Nanobody variants against a regulator of ribonuclease activity B domain

An aspartate on a β-strand is the landmark of this site, which also takes in a largely hydrophobic helical patch and an acidic loop. The target is a regulator of ribonuclease activity B domain-containing protein from Pseudomonadota, and the binder is a nanobody. All structures and binding effects here are computed rather than measured.

Target sequence: MITKEQLVDMFAQIRDNTDWDLDGPMVWGYFFTDVSPEKLRETAPLLEAKGYRVIDVFLADKEEVGDPDLWWLHVEKEEVHTPDSLDARNSELYAFAQERQLGAYDGMDVGPLVE

Starting nanobody: QVQLVESGGGVVQPGRSLRLSCAASGFTDSVQFMGWYRQAPGKQRELVARIRIRDHITNYADSVKGRFTISRDNSKNTMYLQMNSLKPEDTAVYYCAAREILAPGLFVEHWGQGTQVTVSS

Predicted complex (target, then binder):
């Protein structure tokens, strides 16, 4: 699970290594995984209703040859976050994944706003 | 800083081919994936193809499988997208992207400025 300490470290690394306005709006992405792409596609509208933009349902890269297929659902929001607000968001998304009986809430990303 | 510059876009007829290039600079060892995304007018950006740098494992959107090929020239730090059998539905701005992995489950996504591909009869 992603910890608040990891989020604090991520913000520090981004501040040190980019000129992004990290305290302002950014594109925050969130990733769910499951063995069933159909379950992910059924879940996508629920996240849209919560204000997320659905980006894709896509076959995840395998870490090793022979790993079973794993699918992911990528959603995004354009928001302002701090480590505290992201920790709360992650807690919400971990609970959402459990409630929907998804395989996992499995990661997040950040990037600058698209012009 | 990571910088990505796309080239090779243009206007072509259906059934023809284009080859896109992405020149990369400022890479660190934490960049573990590169890829191509596209965005058509009025649509959301979608993944087209991605390559894992360490072993060149590739992944493609269903809509382009068998027609598009992603590749990378390690010596030139350049990524390519060979696009064959182009269709009007492939019309979009194509973006080069690079993904850094900072920790398990924590990523940073870098984007180029985009190159226009237009497929029209």
């Amino acid at each position: 699970m992603i910890t608040k300490e990891q989020l604090v470290d991520m913000f520090a690394q981004i501040r040190d290594n980019t000129d992004w306005d990290l305290d302002g709006p950014m594109v925050w992405g969130y990733f769910f995984t499951d063995v069933s792409p159909e379950k992910l596609r059924e879940t996508a509208p629920l996240l849209e209703a919560k204000g997320y933009r659905v980006i894709d349902v896509f076959l995840a890269d395998k870490e090793e040859v022979g790993d079973p297929d794993l699918w992911w659902l990528h959603v995004e929001k354009e928001e302002v976050h701090t480590p505290d607000s992201l920790d709360a968001r992650n807690s919400e998304l971990y609970a959402f994944a459990q409630e929907r009986q998804l395989g996992a809430y499995d990661g997040m990303d950040v990037g600058p706003l698209v012009e | 800083q990571v910088q990505l510059v796309e080239s090779g876009g243009g206007v072509v007829q259906p059934g023809r081919s284009l080859r896109l290039s992405c020149a990369a600079s400022g890479f660190t060892d934490s960049v573990q994936f590169m890829g191509w995304y596209r965005q058509a007018p009025g649509k959301q950006r979608e993944l087209v193809a991605r390559i894992r740098i360490r072993d060149h494992i590739t992944n493609y959107a269903d809509s382009v499988k068998g027609r598009f090929t992603i590749s990378r020239d390690n010596s030139k730090n350049t990524m390519y997208l060979q696009m064959n059998s182009l269709k009007p539905e492939d019309t979009a701005v194509y973006y080069c992207a690079a993904r850094e992995i900072l920790a398990p489950g924590l990523f940073v996504e870098h984007w180029g400025q985009g190159t226009q591909v237009t497929v029209s009869s």

Numbering runs sequentially along each chain, not by an antibody scheme. The aspartate is target D109, and the nanobody's CDR3 pairs backbone to backbone with its neighbours, M108 and V110. Each candidate makes one nanobody mutation in the reference, the best design so far, and is compared with it.

1. R52N changes a CDR2 arginine that forms a salt bridge with target E63 and a hydrogen bond to the backbone of target K62. The predicted outcome is no real change in binding, so the start remains the reference. Asparagine only grazes target D61, which suggests that the arginine's polar links to this loop add little.

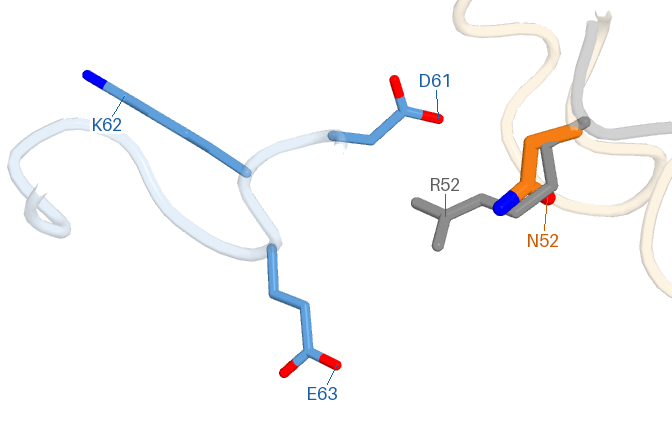
R52N, with the old side chain in gray, the new one in orange and target D61, K62 and E63 in blue. Each close-up shows one of several predicted models, with close polar atoms joined by dashes; the text follows the consensus of the predictions, so the two can differ.

2. L106I alters a CDR3 leucine lying against target I2, Q6, M10 and M108. With it in place, the target is predicted to be engaged better, and this candidate becomes the reference. Isoleucine keeps target I2, Q6 and M10, while binder L102 gains contact with target I14. A β-branched residue may suit the extended backbone here while staying hydrophobic.

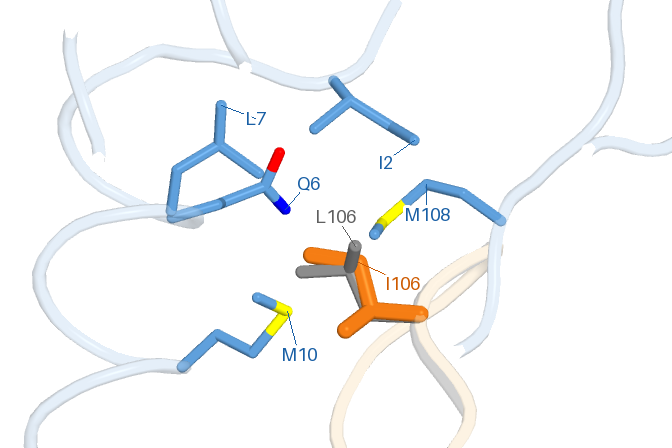
L106I among target I2, Q6, L7, M10 and M108.

3. G105V adds a side chain to a CDR3 glycine whose backbone hydrogen-bonds to that of target M108. The nanobody is now expected to bind far less avidly, and glycine stays. The complex cannot be modelled reliably, so crowding of the paired backbones by valine is only a plausible explanation.

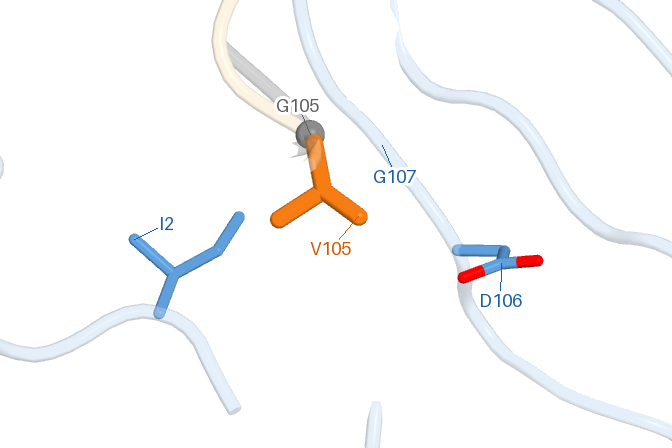
G105V with target I2, D106 and G107.

4. I106F puts an aromatic ring where isoleucine meets target I2, Q6 and M10. The prediction for this candidate is that it binds much worse, and the reference stands. No dependable binding arrangement emerges. The space beside the target's helix probably accommodates leucine or isoleucine but not a larger, rigid ring.

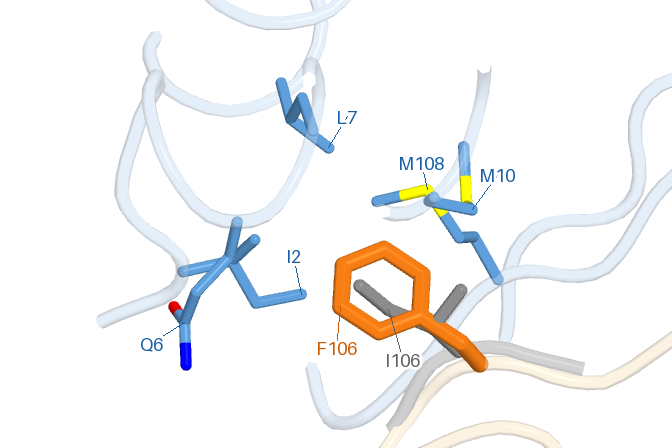
I106F among target I2, Q6, L7, M10 and M108.

5. F107G removes a CDR3 ring that rests on target D109, at a position whose backbone pairs with target M108 and V110. Its computed effect is to improve binding greatly, and it is carried forward. The backbone hydrogen bonds persist, although binder L102 loses target I14. A bulky nonpolar ring over a carboxylate may cost more, through crowding or displaced water, than its contact returns.

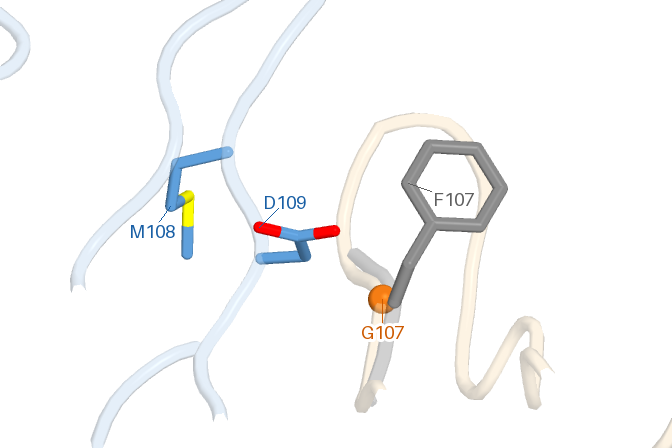
F107G beside target M108 and D109.

6. G107A adds a methyl group to that glycine, which holds target M108 and V110 through its backbone alone. The modelled outcome is essentially unchanged binding, so glycine is kept. Alanine preserves the pairing and touches target D109, as binder R99 now does more closely, while binder L102 leaves target Q13. There appears to be room for a very small side chain.

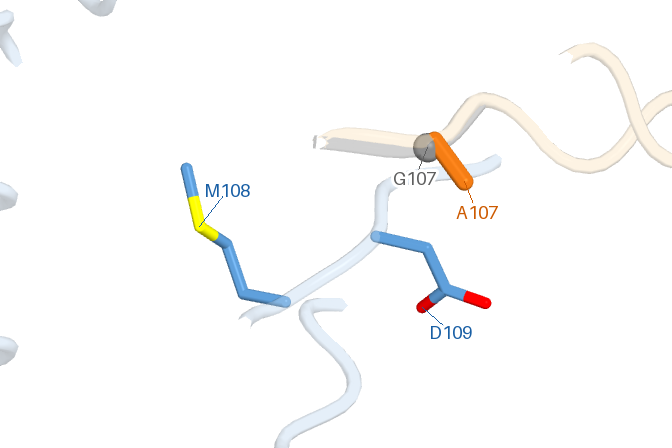
G107A beside target M108 and D109.

7. G105M places a long, flexible side chain on the glycine paired with target M108. With methionine in place, predicted engagement is worse than for the reference, which is retained. The backbone bond survives and the side chain reaches target M1, I2, D106 and G107, but binder L102 loses target Q13. Since valine also does poorly, the loop probably needs glycine's small size or backbone freedom more than extra contacts.

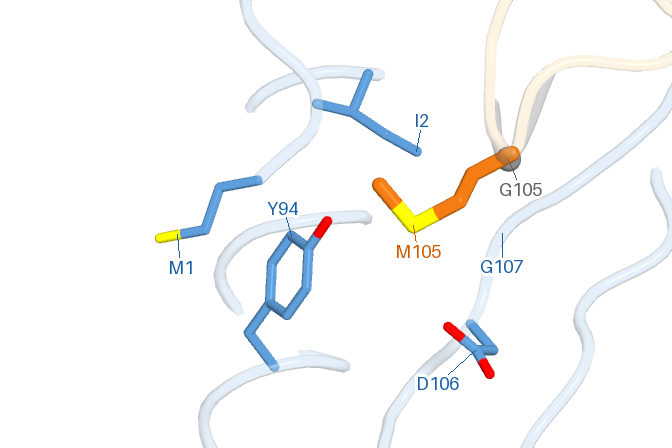
G105M with target M1, I2, Y94, D106 and G107.

8. G107T introduces a branched, polar side chain at the glycine paired with target M108 and V110. The nanobody is predicted to bind far less avidly, and the mutation is dropped. The backbone pairing remains, so the contacts do not explain the loss. Taken with phenylalanine and alanine, the result suggests that anything much larger than a methyl group is costly here.

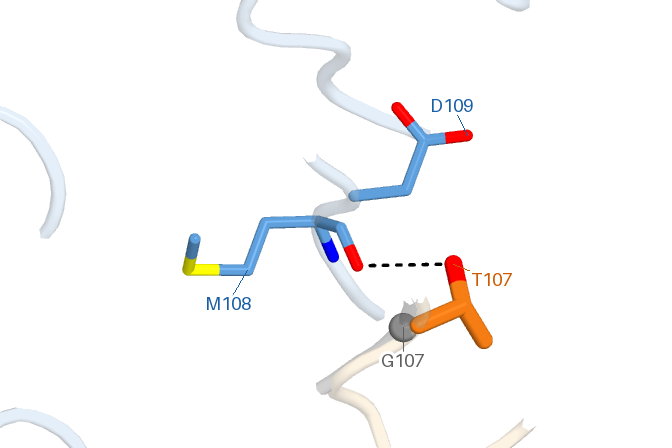
G107T beside target M108 and D109.

9. F33W enlarges a CDR1 aromatic residue that only brushes target D61. This candidate binds better in the prediction and becomes the reference. Tryptophan settles against target F58, as does binder R50, and binder L47 meets target I55 and D56. Binder R52 loses its salt bridge to target E63, and binder L102 its contact with target M10. The broader ring likely helps seat the nanobody on the target's sheet.

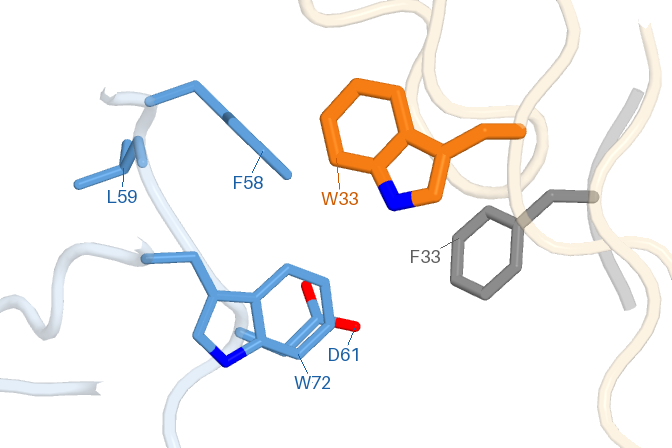
F33W with target F58, L59, D61 and W72.

10. R99G strips away a CDR3 side chain that lies against target F31 and D109 and forms a salt bridge with the latter. Its computed effect is to reduce binding sharply, so arginine stays. Glycine makes no lasting contact and the nanobody shifts, with binder L47, R50 and R52 losing their links to target I55, H74 and L59, respectively. The arginine appears to anchor the wider interface.

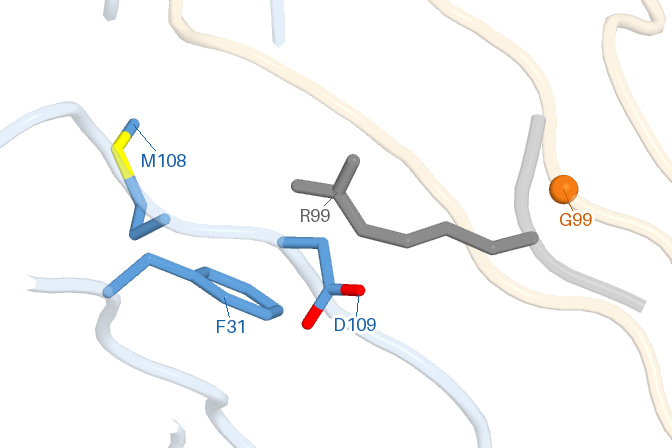
R99G with target F31, M108 and D109.

11. R99K keeps a positive charge where arginine contacts target F31 and D109. The predicted outcome is a large loss of binding, leaving the reference unchanged. Lysine retains the salt bridge but misses target F31. Binder W33 gains target D61, while binder L47 loses target I55 and D56 and binder R50 loses target H74. Charge alone seems insufficient, perhaps because arginine's flat guanidinium group can serve both the acid and the aromatic ring.

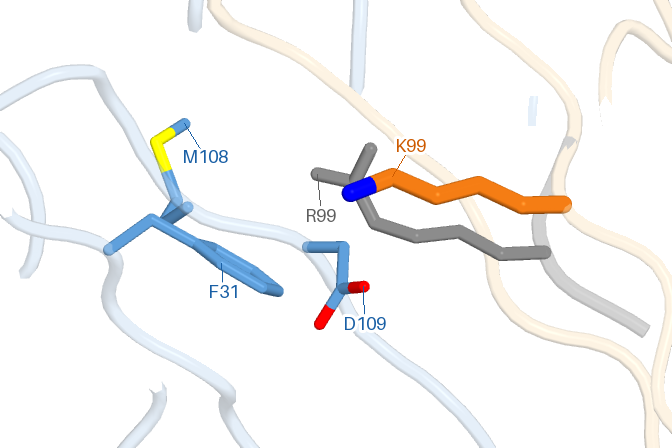
R99K with target F31, M108 and D109.

12. I106S puts a small polar residue in place of the isoleucine, which in the current reference touches target I2, Q6, M10 and M108. With serine there, modelled engagement is far poorer, and isoleucine is kept. The nanobody cannot be placed with any certainty. Serine presumably leaves the hydrophobic patch uncovered, just as phenylalanine may overfill it.

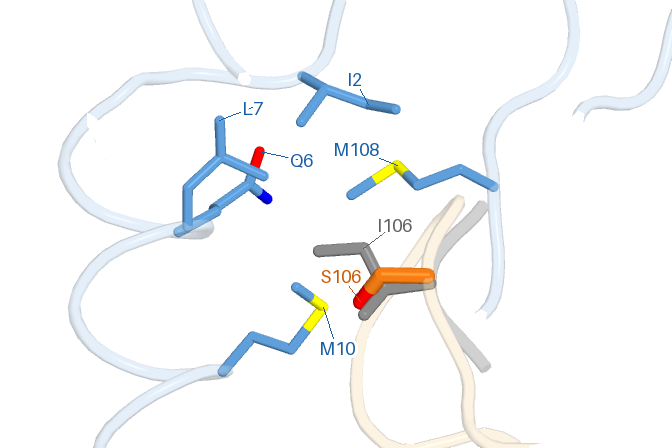
I106S among target I2, Q6, L7, M10 and M108.

13. R54N replaces a CDR2 arginine that forms a salt bridge with target D61. The nanobody is expected to bind much as before, and the reference stands. Asparagine makes only marginal contact with that aspartate, and binder R45 gains a backbone hydrogen bond to target R53. This salt bridge seems dispensable, possibly because water competes for the charges.

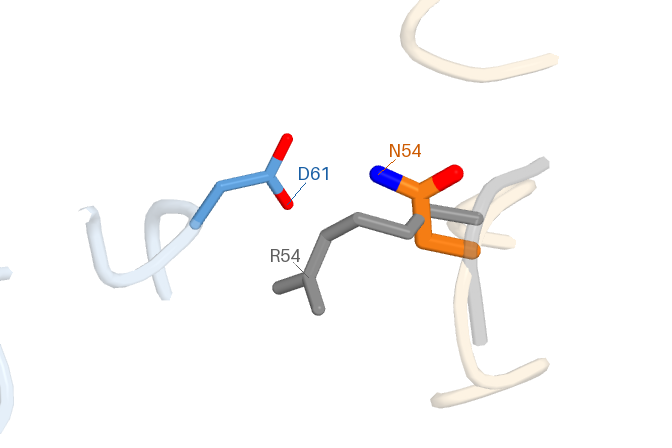
R54N beside target D61.

14. R52F puts a ring in place of an arginine that now hydrogen-bonds to the backbone of target L59 and forms a salt bridge with target D61. Here the prediction is better binding, and the mutation is carried forward. Phenylalanine lies across target F58, A60 and D61. Binder R54 gains contact with target E63, and binder D55 with target D61 and the K62 backbone, while binder N59 loses target D56 and binder L102 loses target Q13. As asparagine is neutral here, albeit in an earlier reference, the gain likely comes from aromatic packing rather than removal of the charge.

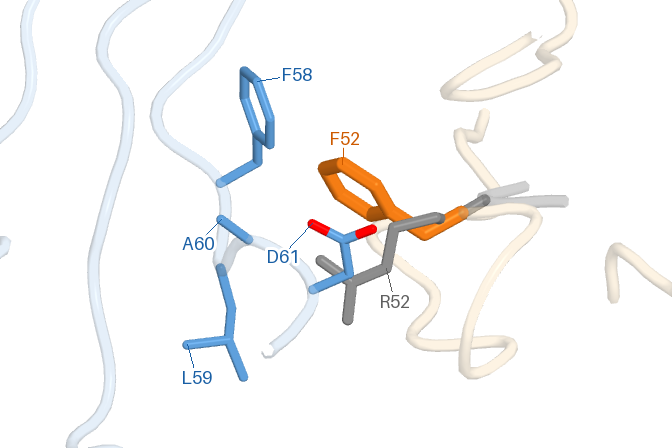
R52F with target F58, L59, A60 and D61.

15. E109S shortens and neutralizes a CDR3 glutamate that pairs with the backbone of target V110 and sits near two like charges, target E76 and D109. Its computed effect is to weaken binding severely, so glutamate stays. No trustworthy complex is obtained, and the cause is unclear. Any relief of repulsion is apparently outweighed by something the glutamate provides.

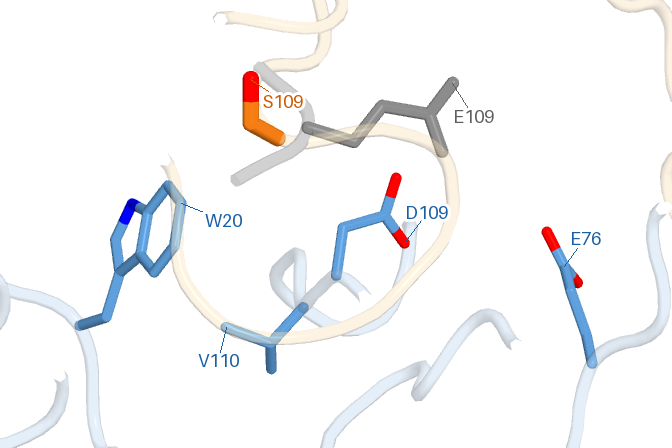
E109S laid onto the reference's pose, with target W20, E76, D109 and V110.

16. E109R reverses the charge of the same glutamate beside target E76 and D109. The predicted outcome is a loss of binding, and the reference is retained. Arginine keeps the backbone bond to target V110, forms salt bridges with both acids and hydrogen-bonds to target H74. Binder R99 gains a bond to the backbone of target M108, while binder L102 loses target I14. These mostly attractive contacts do not explain the result. Glutamate may support the shape of CDR3 itself, which would also fit the serine candidate.

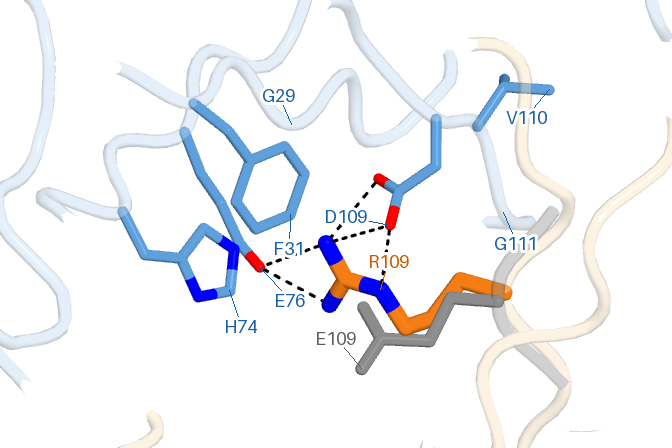
E109R with target F31, H74, E76, D109 and V110.

The best design of the series is candidate 14, which carries F33W, R52F, L106I and F107G. It is predicted to bind far better than the start, and its interface is modelled with confidence.

Final nanobody: QVQLVESGGGVVQPGRSLRLSCAASGFTDSVQWMGWYRQAPGKQRELVARIFIRDHITNYADSVKGRFTISRDNSKNTMYLQMNSLKPEDTAVYYCAAREILAPGIGVEHWGQGTQVTVSS

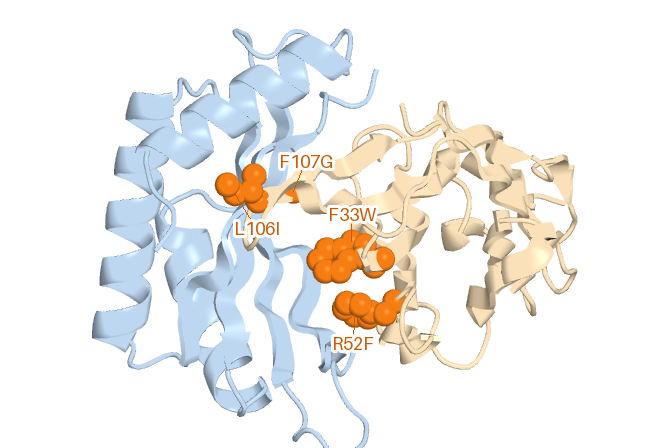
The final complex, with the target in pale blue, the nanobody in pale orange and the side chains that differ from the start as orange spheres.

The predictions favor a CDR3 that pairs with target M108 and V110 through the backbone of binder positions 105, 107 and 109. They prefer glycine at 105, glycine or alanine at 107, and isoleucine between them to cover target I2, Q6 and M10. Binder position 99 does best as arginine, meeting both target F31 and D109. Around target F58 they favor aromatic side chains, tryptophan at binder 33 and phenylalanine at 52, whereas individual salt bridges to the acidic loop count for little.

They disfavor valine or methionine at binder 105, serine or phenylalanine at 106, branching or bulk at 107, and even the conservative lysine at 99. Binder E109 is also predicted to do better than serine or arginine, despite its acidic neighbours on the target.